# A nanobody against a bacterial PilZ domain-containing protein

Target sequence: MFSRKTNDLLFEFFDEERRAFFRVKPSSKKPITVSIGRNRYKVKDIGAGGMSIYRSVEDKGLERGKKYPFKITLPLINEVISGTFRIVDISDRAYHCIFVNLGIEKREKVHLFVLERQKEELRAKRTS

Starting nanobody (both chains numbered sequentially): QVQLVESGGGLVQAGGSLRLSCAASRSVSHILIMGWYRQAPGKQRELVADINKYGKADYADSVKGRFTIARDNAKNTAYLQMNSLKPEDTAVYYCNAILLETRLENLWGQGTQVTVSS

Predicted starting complex, target first:
Amino acid sequence: MFSRKTNDLLFEFFDEERRAFFRVKPSSKKPITVSIGRNRYKVKDIGAGGMSIYRSVEDKGLERGKKYPFKITLPLINEVISGTFRIVDISDRAYHCIFVNLGIEKREKVHLFVLERQKEELRAKRTS
Amino acid sequence: QVQLVESGGGLVQAGGSLRLSCAASRSVSHILIMGWYRQAPGKQRELVADINKYGKADYADSVKGRFTIARDNAKNTAYLQMNSLKPEDTAVYYCNAILLETRLENLWGQGTQVTVSS
């Protein structure tokens, strides 16, 4: 009998696992850029496992399967994160990236940013 | 297996005060957000207040100015000071914590009844 799981299921409408890995888009008023070497890319969305970034008309192109060091500033929590991500897919408009070995403290910062951004979106919805 | 232990609920007259406490049953190093939700009979569960690990608090509009949330990160404990209580505050109050172990986890307390009599 899994009674502890039964209690969690009673409040399943906010499934923590699915919400915690949800991706958020930067606010149009506070765009986020990620730096890779000398190049800067606009962030399309970001979540706990990675980000999508817009392709730049001026970049030489990032390669599928390759790892790249990155640096990003997360505005709602005023934190800077440096790490590595891998390009796992390339669409017409975006590179799709997953974080590589992002340590617990940096994962914490990304998770907190996503949660705070979700709250910001909810507040905007209530005023509209 | 972390559990949230709640205390401080009860019966109080309108205009009175209560202080809720919520503590994690063991030490955990990465509690990102702690807070309270409430649910009155026939209503949806709603956020009352939460506070992140950096101390940024958010409040429902209905409780701003009356309720204050705080947390003690060393004790993995959050406190909700509820002042100027109204009958409309009557509900079951659930402690919530969002923490990071191997993955993000969302924990709930068993709930504590707050009843405000007019």
């Amino acid at each position: 009998m899994f009674s502890r799981k039964t209690n969690d299921l009673l409040f399943e409408f906010f499934d923590e696992e699915r919400r915690a890995f949800f991706r958020v888009k930067p606010s149009s008023k506070k765009p986020i850029t990620v730096s890779i070497g000398r190049n800067r890319y606009k962030v399309k969305d970001i979540g706990a496992g990675g980000m999508s970034i817009y392709r730049s008309v001026e970049d030489k192109g990032l390669e599928r399967g390759k790892k790249y060091p990155f640096k990003i500033t997360l505005p709602l929590i005023n934190e800077v994160i440096s790490g590595t991500f891998r390009i796992v897919d390339i669409s017409d408009r975006a590179y799709h990236c997953i974080f590589v070995n992002l340590g617990i403290e940096k994962r914490e910062k990304v998770h907190l940013f996503v949660l705070e951004r979700q709250k910001e979106e909810l507040r905007a919805k209530r005023t509209s | 297996q972390v559990q949230l232990v709640e205390s401080g609920g009860g019966l109080v007259q309108a205009g009175g005060s209560l202080r809720l406490s919520c503590a994690a049953s063991r030490s955990v190093s990465h509690i990102l957000i702690m807070g309270w939700y409430r649910q009155a009979p026939g209503k949806q569960r709603e956020l009352v207040a939460d506070i992140n690990k950096y101390g940024k608090a958010d409040y429902a509009d209905s409780v701003k100015g009356r309720f204050t949330i705080a947390r003690d990160n060393a004790k993995n404990t959050a406190y909700l000071q509820m002042n100027s209580l109204k009958p409309e505050d009557t509900a079951v109050y659930y402690c919530n914590a969002i923490l990071l172990e191997t993955r993000l986890e969302n924990l709930w307390g068993q709930g504590t009844q707050v009843t405000v009599s007019s």

All structures and effects on binding here were computed from a model's assessment of the interface, and none was measured.

## CDR1 and CDR2

Binding was evaluated for L32K, which was predicted to hurt it badly. The binder's Leu32, in CDR1, had packed against target Glu108. Lysine might have paired with that acid, but the model could not place the variant reliably. The site may need a compact nonpolar side chain more than a complementary charge.

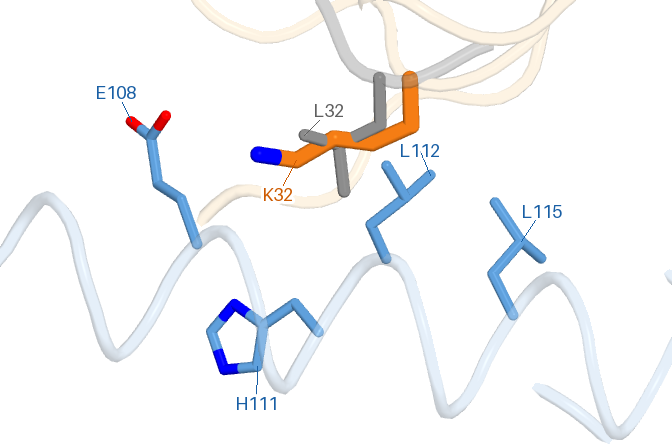
L32K near target Glu108, His111, Leu112 and Leu115, with the old side chain gray, the new one orange and target residues blue. The close-ups each come from a single predicted structure, whose polar contacts are dashed; only those that persist from model to model count as bonds in the text.

Compared with the starting design, Y54W came out far worse in predicted binding. Tyr54, in CDR2, had rested on target Ile77, Glu79 and Leu112 and hydrogen-bonded to Glu79. Tryptophan is bulkier and lacks the hydroxyl, and either difference could explain why no dependable complex emerged.

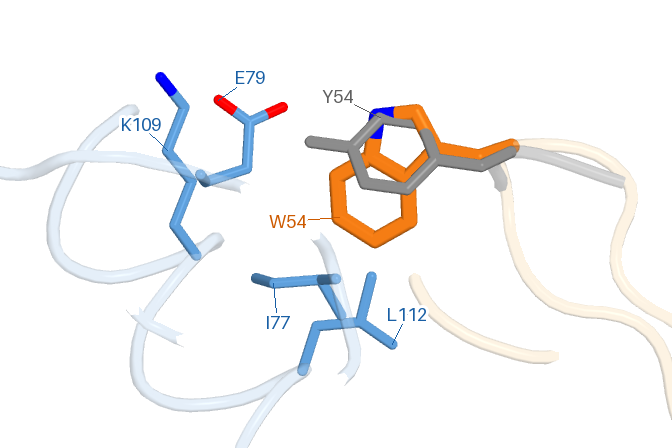
Y54W overlaid on the earlier pose, near target Ile77, Glu79 and Leu112.

Y54R with D58N sharply lowered predicted binding, and the pose became uncertain. Arginine removed the ring at position 54. Asparagine relieved a close approach between CDR2's Asp58 and the like-charged target Glu116, but gave up the charge behind salt bridges to target Lys119 and Arg123. Either change could have been responsible.

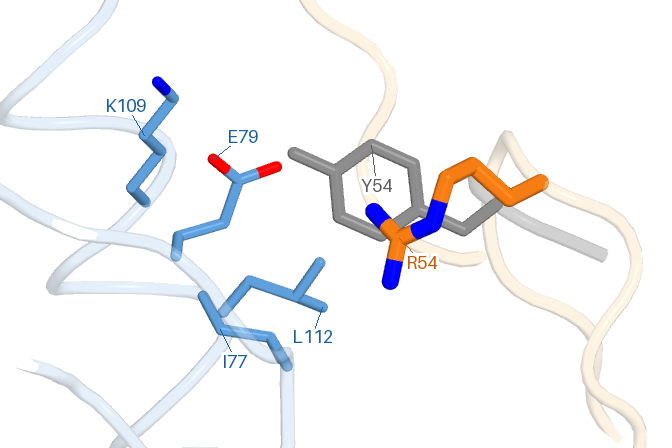
Y54R overlaid on the earlier pose, near target Ile77, Glu79 and Leu112.

## CDR3 and the helical face

By the model's reckoning, the L104F variant was a much weaker binder than the starting design. The binder's Leu104, in CDR3, had lain against target His111. With phenylalanine there was no credible pose, perhaps because a broad, rigid ring did not fit the space.

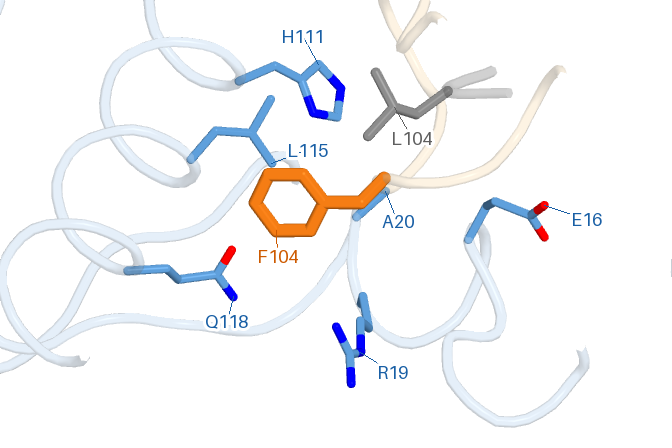
L104F overlaid on the earlier pose, near target Arg19, His111 and Leu115.

Once I98F and R103I were made in CDR3, the predicted interaction was strengthened, and this variant became the best design so far. Ile98 had only grazed target Leu115, whereas Phe98 packed against both Leu115 and Phe14. Binder Leu32 also gained contact with target Leu112. Position 103 made no steady contact before or after, so the ring's longer reach across a hydrophobic patch was the likelier cause, though it was not tested alone.

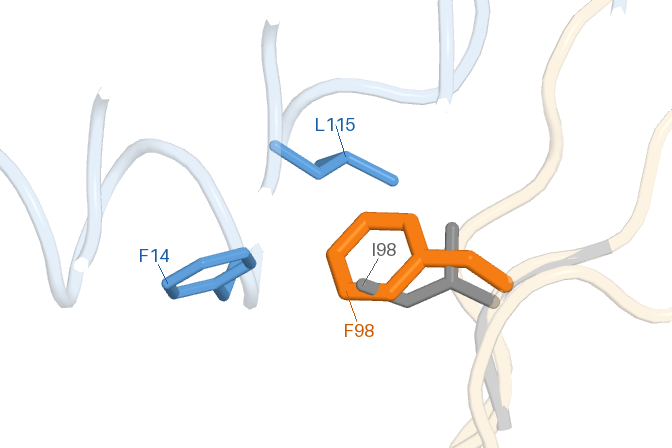
I98F beside target Phe14 and Leu115.

Binding was next evaluated for L104M, which was predicted to weaken it severely. Methionine is nonpolar and close to leucine in size, yet the model found no convincing complex. Together with the phenylalanine result, this suggested that leucine's branched shape mattered against target His111.

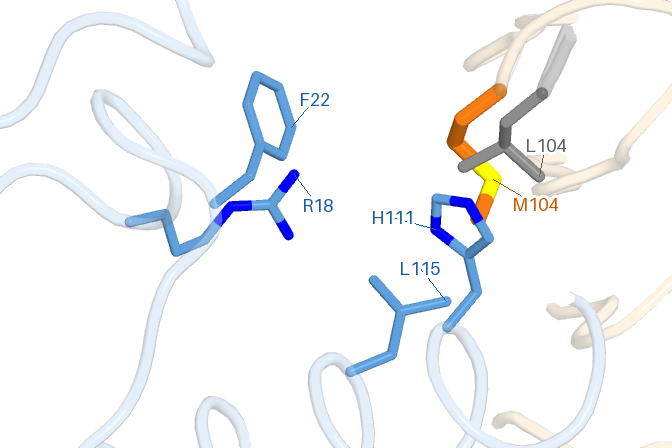
L104M near target Phe22, His111 and Leu115.

Against the best design so far, I33A was far worse in modelled binding and yielded no reliable pose. Ile33, in CDR1, had covered target Leu112 and Leu115. Alanine's single methyl group probably left those leucines poorly buried.

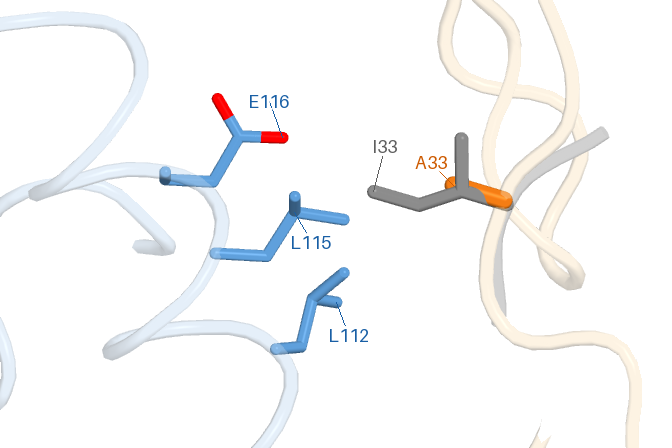
I33A near target Leu112, Leu115 and Glu116.

The pair F98L and L107T greatly lowered predicted binding, leaving the nanobody's placement unresolved. Leucine removed the ring that had spanned target Phe14 and Leu115. Binder Leu107 had no steady target contact, but threonine could have altered how CDR3 folded, so the loss could not be assigned to position 98 alone.

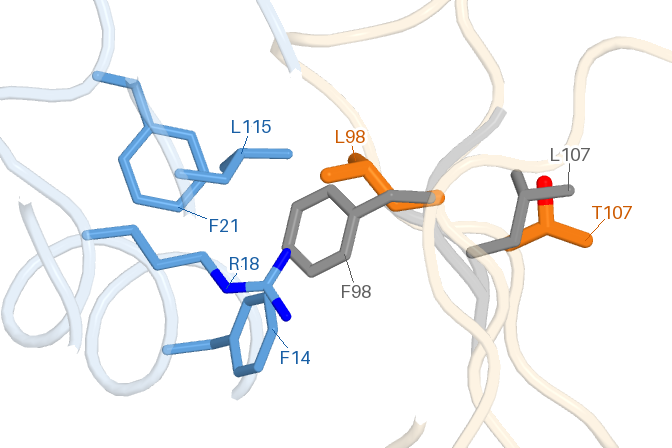
F98L and L107T, with target Phe14, Phe21 and Leu115.

The model rated the L32P and L100S variant a far weaker binder and could not dock it with confidence. Leu32 had packed against target Glu108, His111 and Leu112, and CDR3's Leu100 against target Ile104, Arg107, Glu108 and His111. Proline constrains the backbone and serine is small and polar, so both plausibly disrupted packing along this helical face.

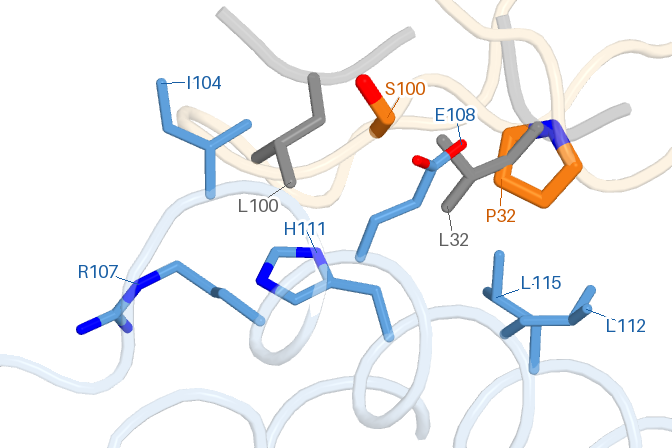
L32P and L100S, with target Ile104, Arg107, Glu108, His111 and Leu112.

With L99V made, the predicted interaction was strengthened, and the change was carried forward. Neither leucine nor valine at this CDR3 position touched the target steadily, although binder Asp58 gained packing against target Lys119. The contacts offered little explanation; valine may have favored a useful loop conformation.

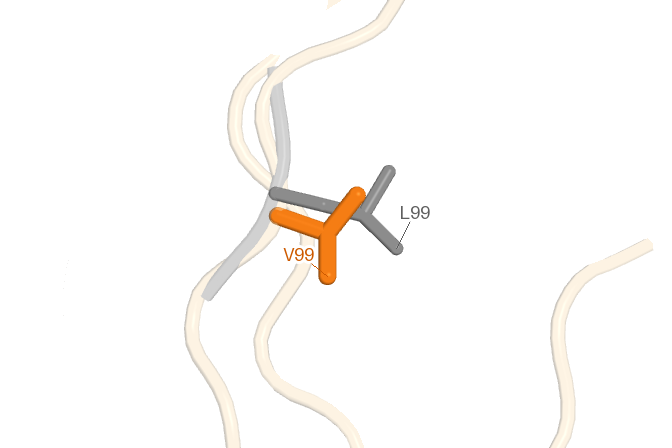
L99V, with no target residue close enough to be drawn.

## Polar contacts and loop edges

Binding was evaluated for Y54H with T102L, which was predicted to hurt it. The pose shifted, and His54 kept the hydrogen bond to target Glu79 but lost tyrosine's packing on Ile77, Glu79 and Leu112. In CDR3, Leu102 retained threonine's backbone hydrogen bond to target Arg107. The lost packing was the more visible cost, suggesting that a hydrogen bond alone did not suffice at position 54.

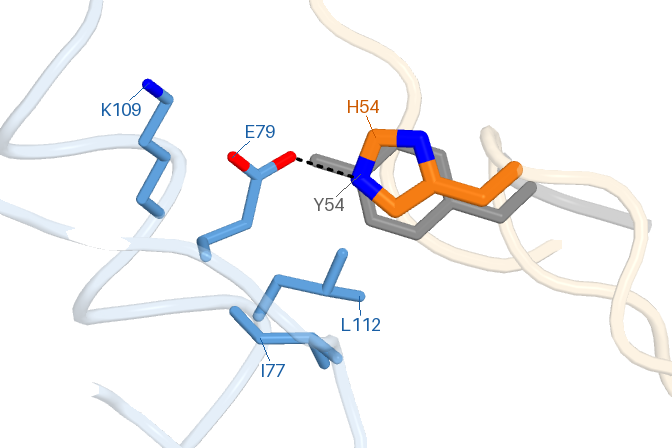
Y54H near target Ile77, Glu79 and Leu112.

Relative to the best design so far, I103R with E105Q was better in predicted binding and took its place. The restored Arg103, like the isoleucine, made no steady target contact. Glu105, also in CDR3, had made none, while Gln105 brushed target Glu16. The binder's framework Tyr37 also gained packing on target Phe14. Removing a negative charge near Glu16 may have eased repulsion, but the two changes were not separated.

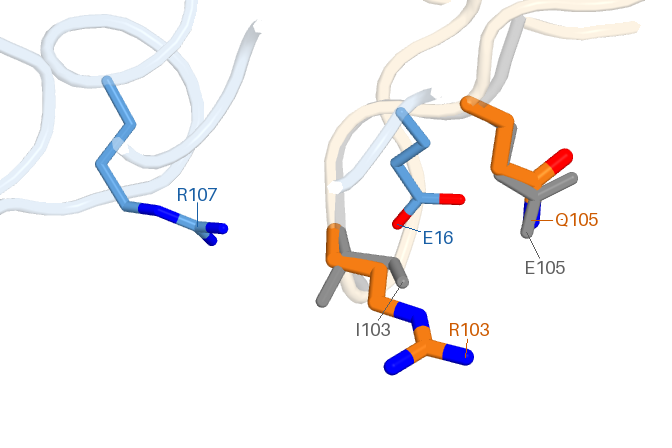
E105Q and I103R, with target Glu16 and Arg107.

Here L100I and Q105R lowered predicted binding steeply. Ile100 still packed against target Glu108 and His111 but no longer met Ile104 or Arg107, possibly because isoleucine branches closer to the backbone. Arg105 formed no steady contact, despite a charge opposite to that of target Glu16. Binder Asp50 gained packing on target Lys119, while Tyr37 lost target Phe14. Either change could have contributed to the drop.

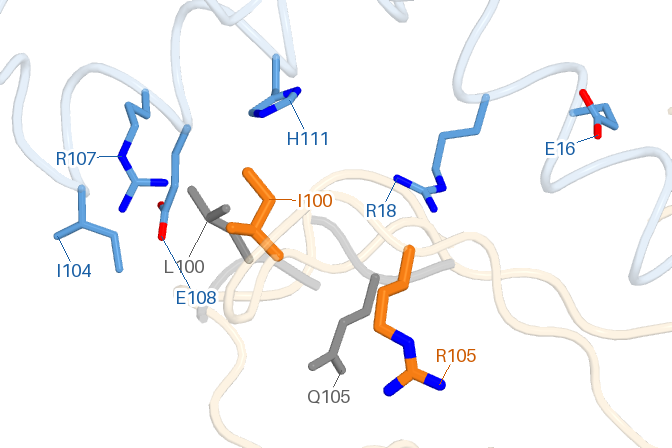
L100I and Q105R, with target Glu16, Ile104, Arg107, Glu108 and His111.

By the model's reckoning, the N52D and Y59Q variant, changed twice in CDR2, was a much weaker binder. Asn52 had hydrogen-bonded to target Glu116, whereas Asp52 only skimmed Leu112. Position 59 had no steady contact in either form. The pose moved, and binder Leu32, Lys53 and Tyr54 lost their packing on target Leu115, Leu112 and Ile77, respectively. Replacing a hydrogen-bond donor with an acid beside Glu116 was the likelier problem.

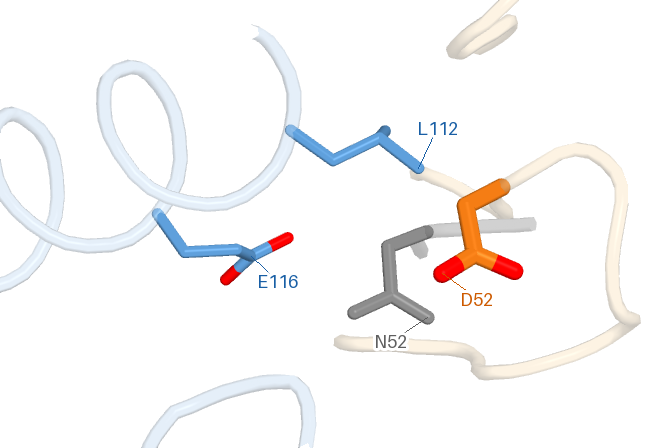
N52D near target Leu112 and Glu116.

Once Y59D and L104D were made, the predicted interaction was severely undermined. Position 59 again made no steady contact. In a shifted pose, Asp104 exchanged leucine's packing on target His111 for a hydrogen bond to it, a salt bridge with Arg107 and packing on Phe21. Binder Asn52 gained packing on target Leu112, and Tyr54 and Glu101 gained hydrogen bonds. However, binder Leu32 lost target Leu115, Ile33 lost Leu112, and Asn52 lost its bond to Glu116. The new contacts apparently could not compensate for disturbing the center of the interface.

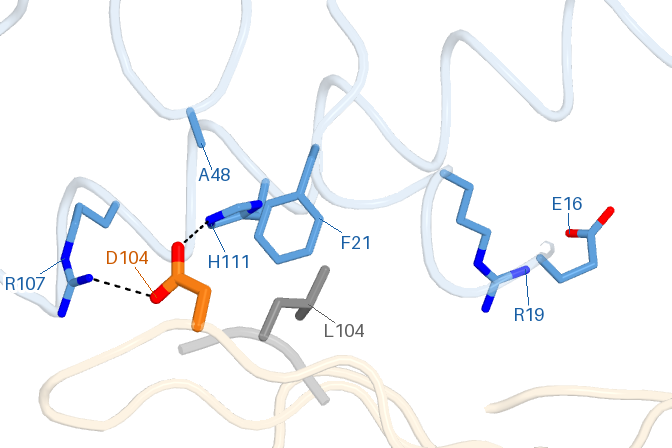
L104D near target Phe21, Arg107 and His111.

Binding was evaluated for F98I with N106E, which was predicted to reduce it. Phe98 had packed against target Arg19 and Leu115, while Ile98 reached only Leu115. In CDR3, Glu106 traded asparagine's hydrogen bond to the backbone of target Phe14 for packing on that residue and a salt bridge with Arg19. The pose shifted, separating binder Tyr37 from target Phe14 and breaking Thr102's backbone bond to target Arg107. The new salt bridge seemingly did not offset these losses.

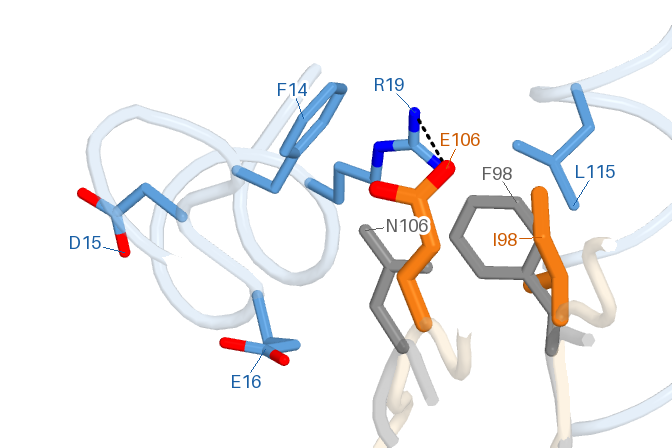
N106E and F98I, with target Phe14, Arg19 and Leu115.

## The whole interface

The best design overall differed from the start by I98F, L99V and E105Q. Its predicted binding was far better, and its interface was modelled with confidence.

Final sequence: QVQLVESGGGLVQAGGSLRLSCAASRSVSHILIMGWYRQAPGKQRELVADINKYGKADYADSVKGRFTIARDNAKNTAYLQMNSLKPEDTAVYYCNAFVLETRLQNLWGQGTQVTVSS

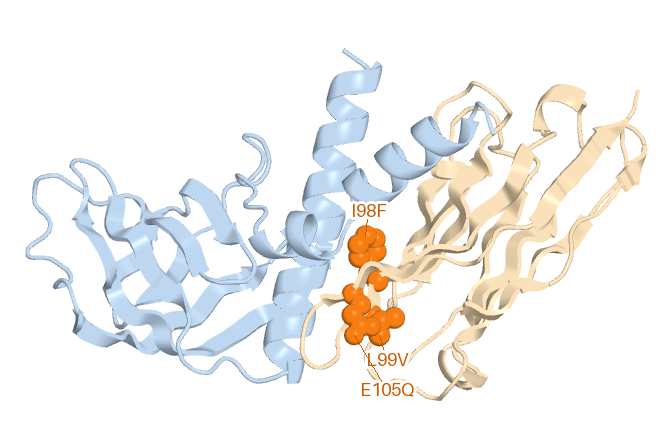
The final complex, with the target pale blue, the binder pale orange and side chains differing from the start as orange spheres.

The predictions favored close nonpolar packing along the target's helical face from Ile104 to Leu115, supplied by binder Leu32, Ile33, Leu100 and Leu104. Shape appeared to matter, since even hydrophobic replacements at binder position 104 fared badly. They also favored an aromatic ring at position 98 over target Leu115 and Arg19, with framework Tyr37 and Trp108 against target Phe14.

Around this core, the preferred CDR2 had Tyr54 both packing on and hydrogen-bonding to the target's Ile77–Glu79 patch, and a neutral donor, Asn52, facing target Glu116. Salt bridges linked binder Lys53 to target Glu108, Lys56 to Glu116, and Asp50 and Asp58 to Lys119, although none was tested alone. In CDR3, valine was favored at position 99, and glutamine at 105 alongside Arg103.

The predictions argued against shrinking the core side chains, giving them a charge, or placing an acid beside target Glu116. They also discouraged gaining a salt bridge at the expense of established packing.